Target, a SPOR domain-containing protein from Roseobacteraceae: MTPQKRIPLSLLGAATGLILASLATGAQAACYVEFKAKKDNPLQLFHEVVRIEGPCTQANARAQLQQRLARQGITLLKVMSVRDE

Starting antibody Fv: VH: QVQLQESGPGLVAPSQSLSITCTVSGFSLTSYDVNWVRQPPGKGLEWLGMITPDGDTYYNSALKSRLSISKDNSKSQVFLKMNSLHTDDTARYYCARDLRDVLDYWGQGTTLTVSS VL: DIVLTQSPASLSASVGETVTITCRASGNEEIDIAWYQQKQGKSPQLLVYYDEYLYDGVPSRFSGSGSGTQYSLKINSLQPDDFGSYYCQHTKKGITTFGGGTKLEIK

Predicted complex (target, then binder):
């Protein structure tokens, strides 16, 4: 039986973004994606936040996550938010 | 097989307390939330509260002052206590397993009648 | 807390008809809706989770849809076994809310 956890959410504030913009050398923006997904047989549901590479957009998030999760037999259902930090 | 079964007193007088036990099998209370839901005769579903694997509880704000949910993981039992009963508390009481914010398995429910 | 308003409260239909039940959410936050069927004298059973996904064993003539504040459950080609009550549900931060229900009766 696969345990189902209630909430593993991780959010970062915007204040660090301003400082990093001032120090562009060595700083790299990170894109965090909150998503929901499932795995069947038996049904498991996921609600997680992960980091992705490349443009911080809904389209890139969906494409990248869909590919990553499929390798684990997990189907992406929704991209809840995309946050550039 | 996942199963939940409620058991309770059936008939209770007003102003007394309700205690209902949900006995579960086929899953661990250390892995899944369990919710309590009631349904007055001929009416809709009313959520009462829930308990997490770690023992945290959440309650319907309108009923919070009268409700207590607890559990015994080793006995696979979840407990609902409701104080200061009114005749409006007459309902069928269900427990249900929580699969990430959806209730995928329900008990058959147990009827409570509050009557003087 | 989010309030879920279902409509209609009751509905009569014949076998073979297609019906749609709606669930309207208060507020502007992103939500997910689950749908439950309750047959007369039975416990509720999960039909749809996260707006549109069918729970295991649910016939494909059921479908969920919606976004924002407006959600629907559609039942194509009603069967005798589909008559009963239907409830939408949302959970946020541990707090669960049910809609008021829709009773689907045979005409």
């Amino acid at each position: 039986m696969t345990p189902q956890k209630r909430i593993p959410l991780s959010l970062l504030g915007a204040a660090t973004g301003l400082i990093l913009a001032s120090l562009a050398t060595g700083a790299q923006a990170a894109c965090y994606v909150e998503f929901k997904a499932k795995k069947d047989n038996p049904l498991q549901l996921f609600h997680e936040v992960v980091r992705i590479e490349g443009p911080c957009t809904q389209a890139n998030a969906r494409a990248q996550l869909q590919q990553r999760l499929a390798r684990q037999g997990i189907t992406l259902l929704k991209v809840m938010s995309v946050r550039d930090e | 097989q996942v199963q939940l079964q409620e058991s309770g007193p059936g008939l209770v007088a007003p102003s007394q307390s309700l205690s209902i036990t949900c006995t579960v099998s086929g899953f661990s209370l250390t892995s899944y939330d369990v919710n309590w839901v009631r349904q007055p005769p001929g009416k809709g579903l009313e959520w009462l509260g829930m308990i997490t694997p770690d023992g945290d509880t959440y309650y319907n704000s309108a009923l919070k002052s009268r409700l207590s949910i607890s559990k015994d993981n080793s006995k696979s039992q979840v407990f609902l206590k409701m104080n200061s009963l009114h005749t409006d508390d007459t309902a069928r009481y269900y427990c249900a397993r929580d699969l990430r914010d959806v209730l995928d398995y329900w008990g058959q429910g147990t009827t409570l009648t509050v009557s003087s | 807390d989010i309030v879920l308003t279902q409509s209609p409260a009751s509905l009569s239909a014949s076998v073979g008809e297609t019906v749609t039940i709606t669930c309207r959410a208060s507020g502007n936050e992103e939500i997910d809706i689950a749908w439950y069927q309750q047959k007369q004298g039975k416990s509720p059973q999960l039909l749809v989770y996260y707006d549109e996904y069918l729970y295991d064993g649910v016939p494909s003539r059921f479908s969920g849809s919606g976004s924002g504040t407006q959600y629907s459950l559609k039942i194509n080609s009603l069967q005798p076994d589909d008559f009963g009550s239907y409830y939408c549900q949302h959970t946020k931060k541990g707090i669960t809310t049910f809609g008021g229900g829709t009773k689907l009766e045979i005409k």

Residues are numbered sequentially along each chain. The starting site combined a hydrophobic patch (target Leu43, Leu45 and Leu77) with positive side chains (target Arg6, Lys36 and Lys78). Heavy-chain Leu99 and several light-chain tyrosines covered the leucines, while binder aspartates paired with the charges. Every structure and binding outcome described here was computed rather than measured.

The first step combined light-chain p.Tyr49Ile and p.Asp51Gln, which, if tested, should bind less well than the starting design. At framework position 49, isoleucine kept target Leu43 but lost Leu45. In CDR-L2, neutral Gln51 gave up the salt bridge to target Lys78, and the pose shifted. Either loss could have been responsible.

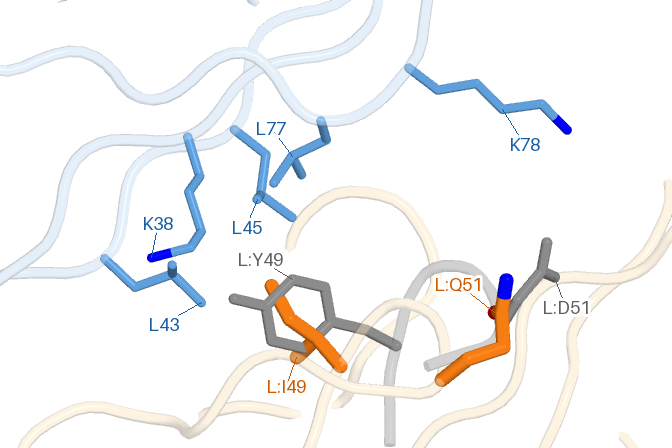
Light-chain p.Tyr49Ile and p.Asp51Gln with target Leu43, Leu45 and Lys78 (old side chains gray, new orange, target blue). The close-ups each come from a single predicted structure, whose polar contacts are dashed; the text follows the consensus of the predictions, so the two can differ.

The light-chain p.Tyr53Lys variant's predicted binding underperformed the starting design. This CDR-L2 residue still touched target Leu77 but no longer hydrogen-bonded to its backbone, and the binder moved. Added positive charge may have suited this lysine-rich surface poorly.

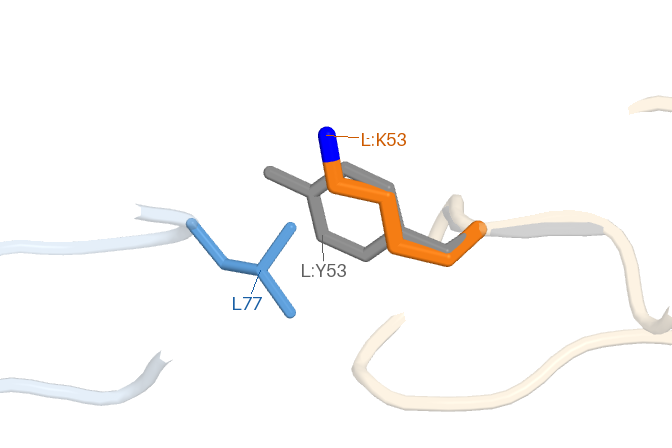
Light-chain p.Tyr53Lys with target Leu77, the old binder superimposed on the new pose.

With heavy-chain p.Arg100Val and light-chain p.Glu52Asn, the modelled bond with the target was stronger, and this became the best design so far. Val100 in CDR-H3 kept target Leu45 but lost arginine's contact with Arg6 and salt bridge to Glu48. Light-chain position 52 made no steady contact either way. New salt bridges joined heavy-chain Asp101 to target Lys36 and light-chain Glu30 to target Lys78, which also hydrogen-bonded to the light-chain Ile31 backbone. Removing a bulky cation may have allowed this, although neither swap was tried alone.

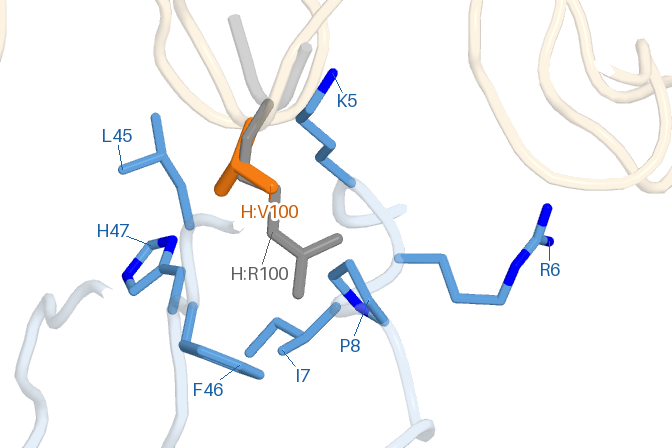
Heavy-chain p.Arg100Val with target Lys5, Arg6 and Leu45.

Introducing heavy-chain p.Tyr58Ile left predicted affinity about unchanged, and the swap was not kept. The CDR-H2 tyrosine had touched target Pro3 and hydrogen-bonded to the Gln4 backbone; isoleucine did neither. The pose shifted and contacts were exchanged elsewhere, including a new hydrogen bond from heavy-chain Asp101 to target His47, which may have compensated.

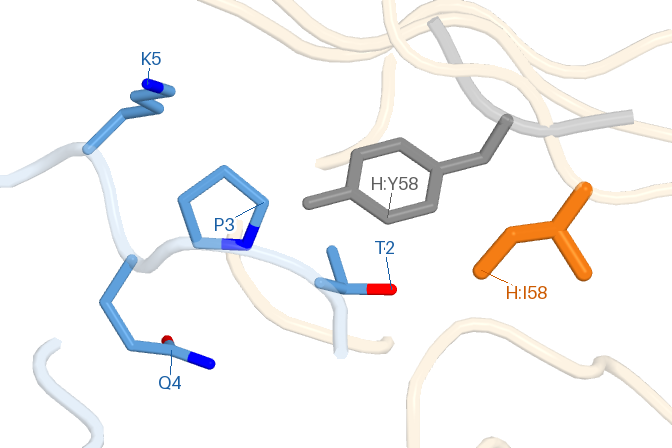
Heavy-chain p.Tyr58Ile with target Pro3 and Gln4.

If tested, heavy-chain p.Asp101Ser with light-chain p.Asp32Glu should fall behind the best design so far. Uncharged Ser101 lost the salt bridge to target Lys36, whereas Glu32 in CDR-L1 preserved its own. Light-chain Ile31 and Asp51 also lost their bonds to target Lys78, so the cost probably involved both lysines.

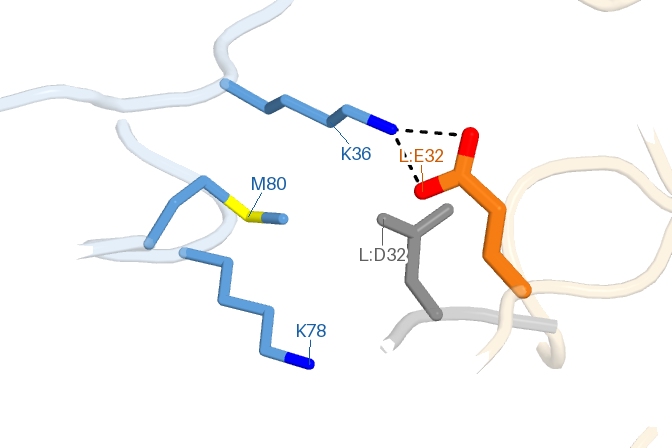
Light-chain p.Asp32Glu with target Lys36, Lys78 and Met80.

The light-chain p.Tyr53Asn variant outperformed the best design so far in predicted binding and replaced it. Like lysine earlier, asparagine stayed against target Leu77 without the backbone hydrogen bond, so that bond appeared dispensable. Heavy-chain Asp101 gained a hydrogen bond to target His47. A small, neutral side chain may have let the interface settle better.

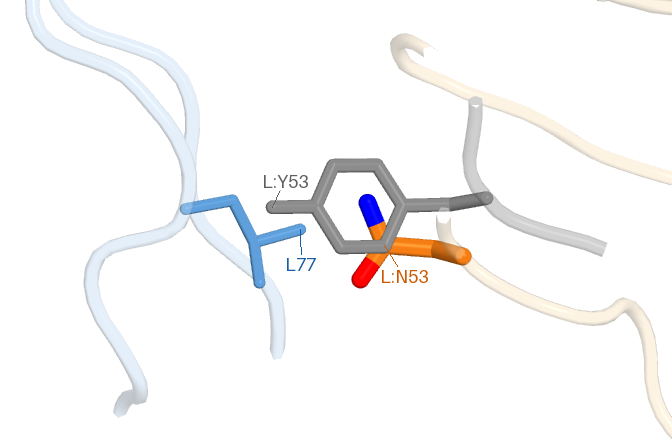
Light-chain p.Tyr53Asn with target Leu77.

In the heavy-chain p.Pro53Val and p.Asp56Ser variant, the computed bond was about as strong as in the best design so far, which was retained. The pose moved, but neither CDR-H2 position had a steady target contact before or after.

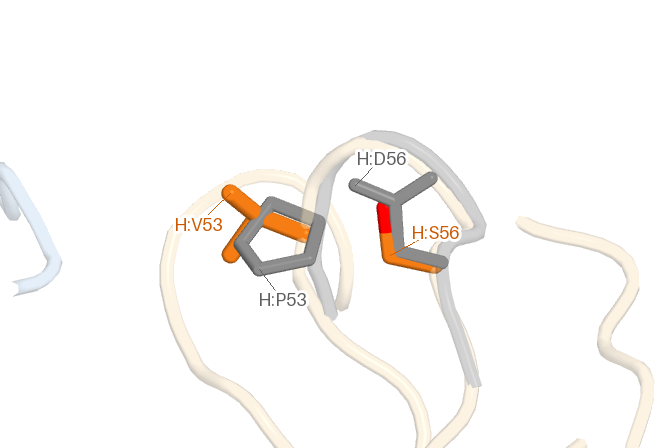
Heavy-chain p.Pro53Val and p.Asp56Ser, the old binder superimposed on the new pose, with no target residue near enough to draw.

Introducing heavy-chain p.Pro53Val with light-chain p.Ile31Pro decreased predicted affinity. Val53 again stayed clear of the target, and Pro31 kept the backbone hydrogen bond to target Lys78. Light-chain Asp32 gained a salt bridge to that lysine, but heavy-chain Asp101 lost target His47. Because Val53 had just been tolerated, the rigid proline in CDR-L1 was the likelier cause.

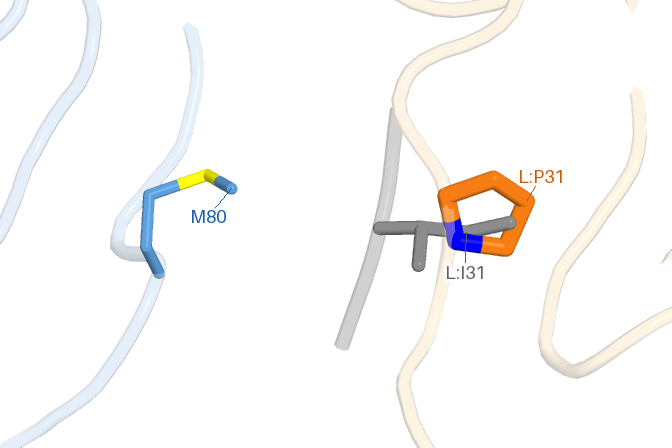
Light-chain p.Ile31Pro with target Met80.

If tested, light-chain p.Tyr50Val with p.Gly94Ser should come out ahead, and this pair became part of the best design so far. Tyr50 in CDR-L2 had lain against target Lys36, Leu45 and Leu77; valine met Leu77 and Lys78 instead. Position 94 in CDR-L3 made no steady contact. As the pose shifted, light-chain Asn53 left target Leu77 and light-chain Tyr49 reached both Leu77 and Lys38, suggesting that valine made room for the neighbouring ring.

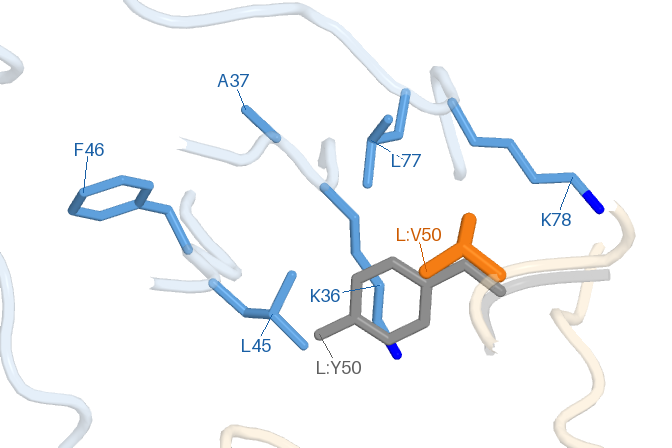
Light-chain p.Tyr50Val with target Lys36, Leu45, Leu77 and Lys78.

Predicted binding of the heavy-chain p.Val100Leu and light-chain p.Ile31Phe variant fell short of the best design so far. Leu100 kept target Leu45 and exchanged Lys5 for Phe46 and His47, while heavy-chain Asp101 lost its hydrogen bond to that histidine. Phe31 retained the backbone bond to target Lys78. The longer leucine may have crowded Asp101, though the swaps' effects were not separated.

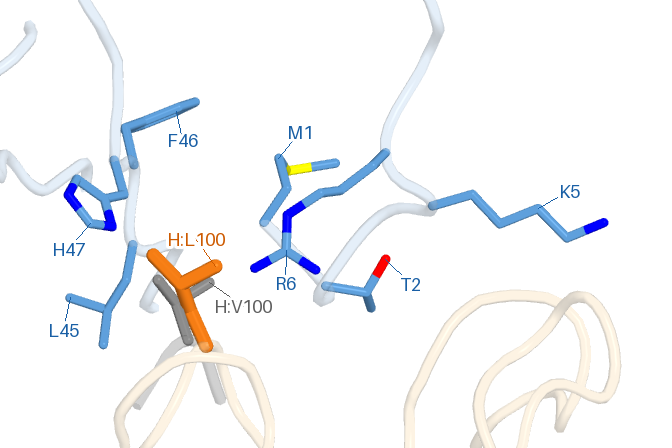
Heavy-chain p.Val100Leu with target Lys5, Leu45, Phe46 and His47.

With heavy-chain p.Asp33Pro and p.Asp54Leu, the modelled bond matched that of the best design so far, and neither was kept. Asp33 in CDR-H1 by then only grazed target Arg6, and neither Asp54 nor the replacements made steady contact. Heavy-chain Val100 lost target Lys5 without evident cost.

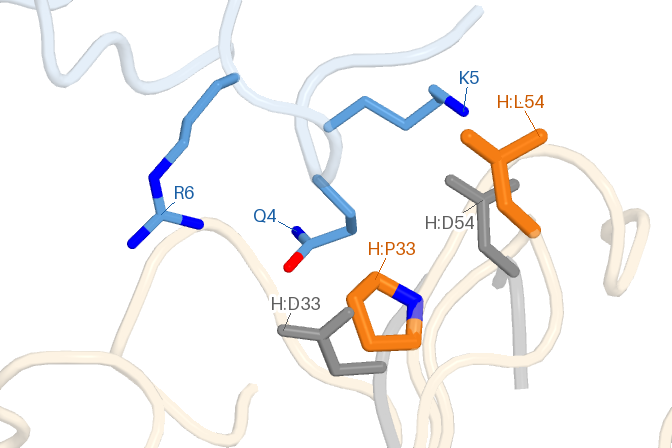
Heavy-chain p.Asp33Pro and p.Asp54Leu with target Gln4, Lys5 and Arg6.

Introducing heavy-chain p.Pro53Thr left predicted affinity essentially unchanged and was not carried forward. Threonine lost only proline's marginal contact with target Arg6.

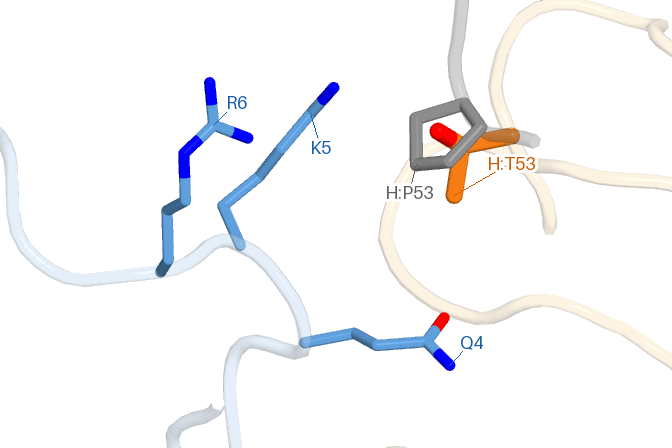
Heavy-chain p.Pro53Thr with target Gln4, Lys5 and Arg6.

If tested, heavy-chain p.Pro53Leu with p.Asp56Glu should finish level with the best design so far, which stayed in place. Neither longer side chain engaged the target steadily, consistent with CDR-H2 lying at the interface's edge.

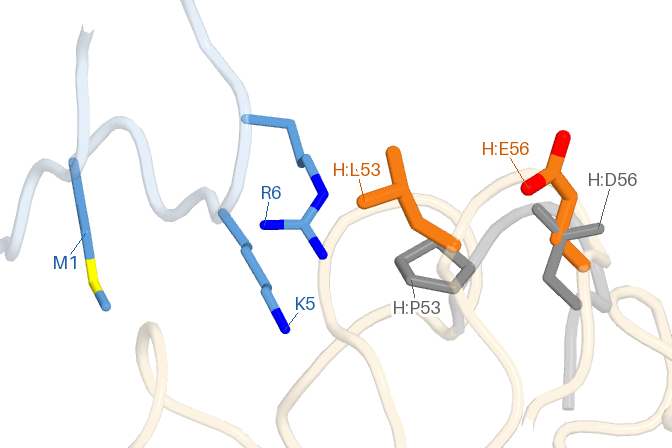
Heavy-chain p.Pro53Leu and p.Asp56Glu with target Met1, Lys5 and Arg6.

The heavy-chain p.Val100Leu and p.Asp101Gly variant underperformed the best design so far in predicted binding. Leu100 touched target Leu45 and Phe46, but glycine abolished Asp101's salt bridges to target Lys5 and Lys36 and its hydrogen bond to His47. The pose shifted, and light-chain Glu30 packed less against target Lys78. The missing carboxylate was a plausible cause, although leucine may have contributed.

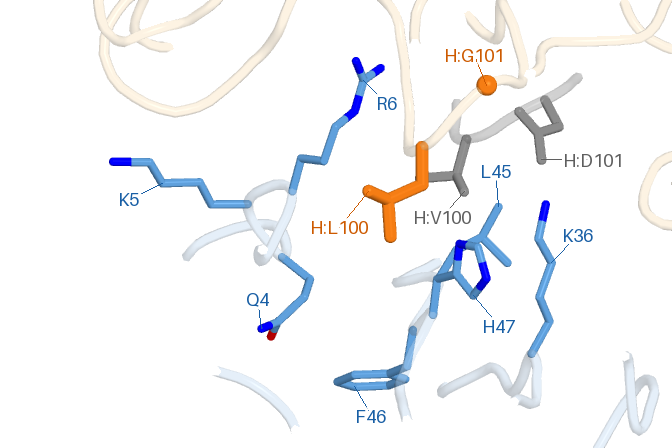
Heavy-chain p.Val100Leu and p.Asp101Gly with target Lys5, Lys36, Leu45 and His47.

With heavy-chain p.Tyr32Arg and light-chain p.Asp51Gly, the predicted bond was far weaker than in the best design so far. Position 32 in CDR-H1 had no steady contact either way, but Gly51 lost both packing and the salt bridge with target Lys78. The binder shifted, and light-chain Tyr49 left target Leu77. Removing an acid while adding a base probably worsened the match to this positive surface.

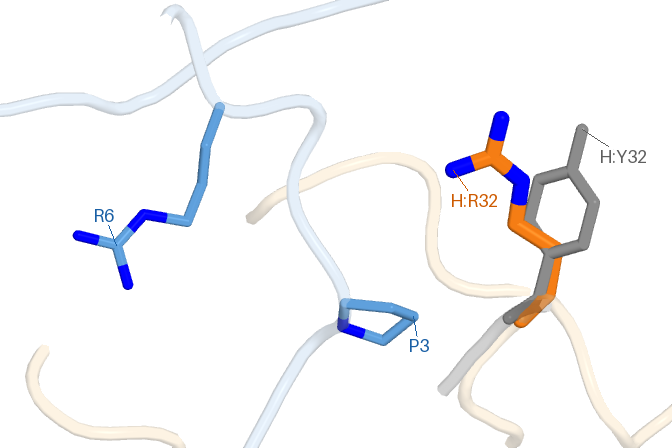
Heavy-chain p.Tyr32Arg with target Pro3 and Arg6.

Introducing light-chain p.Val50Tyr, a reversion, decreased predicted affinity. Tyrosine regained target Lys36 and Leu45, and light-chain Asn53 returned to target Leu77, but light-chain Tyr49 lost Lys38 and Leu77. This single swap supported valine's role in the earlier gain, probably through the room it left for Tyr49.

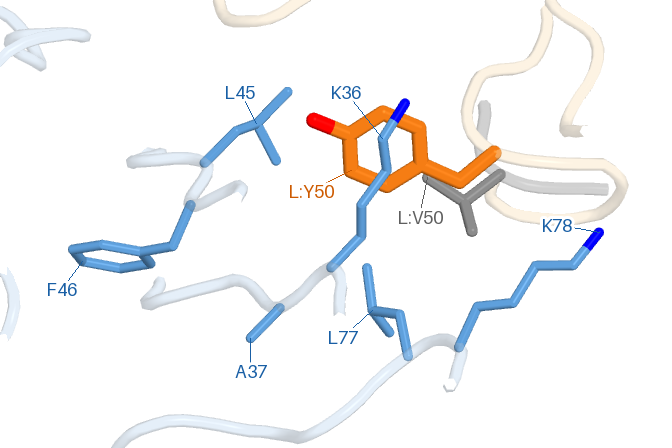
Light-chain p.Val50Tyr with target Lys36, Leu45, Leu77 and Lys78.

If tested, heavy-chain p.Tyr32Asp with p.Asp101Trp should trail the best design so far. Position 32 again made no steady contact. Trp101 lay against target Lys36, Leu45, Phe46 and His47 in a shifted pose, but this packing apparently could not replace aspartate's salt bridges and hydrogen bond.

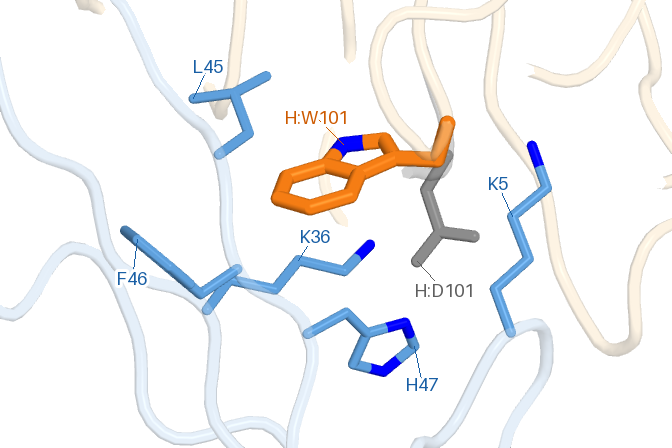
Heavy-chain p.Asp101Trp with target Lys5, Lys36, Leu45, Phe46 and His47.

The best design overall carried heavy-chain p.Arg100Val and light-chain p.Tyr50Val, p.Glu52Asn, p.Tyr53Asn and p.Gly94Ser. It was predicted to bind far better than the start, with a confidently modelled interface.

Final sequence: VH: QVQLQESGPGLVAPSQSLSITCTVSGFSLTSYDVNWVRQPPGKGLEWLGMITPDGDTYYNSALKSRLSISKDNSKSQVFLKMNSLHTDDTARYYCARDLVDVLDYWGQGTTLTVSS VL: DIVLTQSPASLSASVGETVTITCRASGNEEIDIAWYQQKQGKSPQLLVYVDNNLYDGVPSRFSGSGSGTQYSLKINSLQPDDFGSYYCQHTKKSITTFGGGTKLEIK

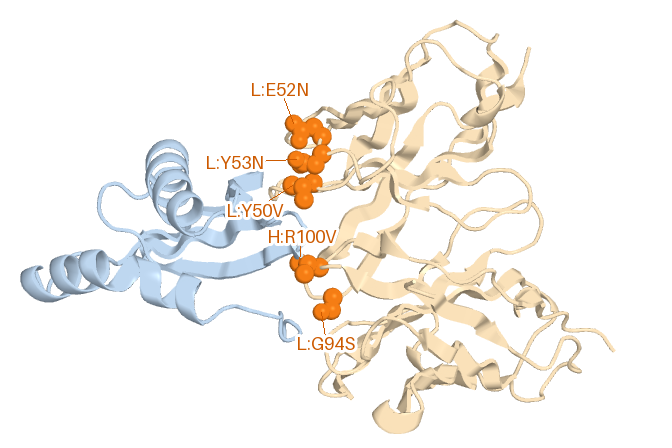
The final complex, with the target pale blue, the binder pale orange and side chains differing from the start as orange spheres.

The predictions favored acidic side chains facing the target's lysines: heavy-chain Asp101 for Lys5 and Lys36, with a hydrogen bond to His47; light-chain Asp32 for Lys36; and light-chain Glu30 and Asp51 for Lys78. The light-chain Ile31 backbone and framework Tyr71 also hydrogen-bonded to target Lys78. The target's leucine patch was best covered by heavy-chain Leu99 and a compact Val100, together with aromatic light-chain Tyr49 and Tyr55. Small, neutral residues were preferred at light-chain positions 50 and 53, while the tested CDR-H2 positions mattered little.

The predictions disfavored lysine at light-chain 53 and tyrosine at light-chain 50. Every variant that replaced heavy-chain Asp101, light-chain Asp51 or light-chain Ile31, or put leucine at heavy-chain 100, also fared worse, although each carried a second swap.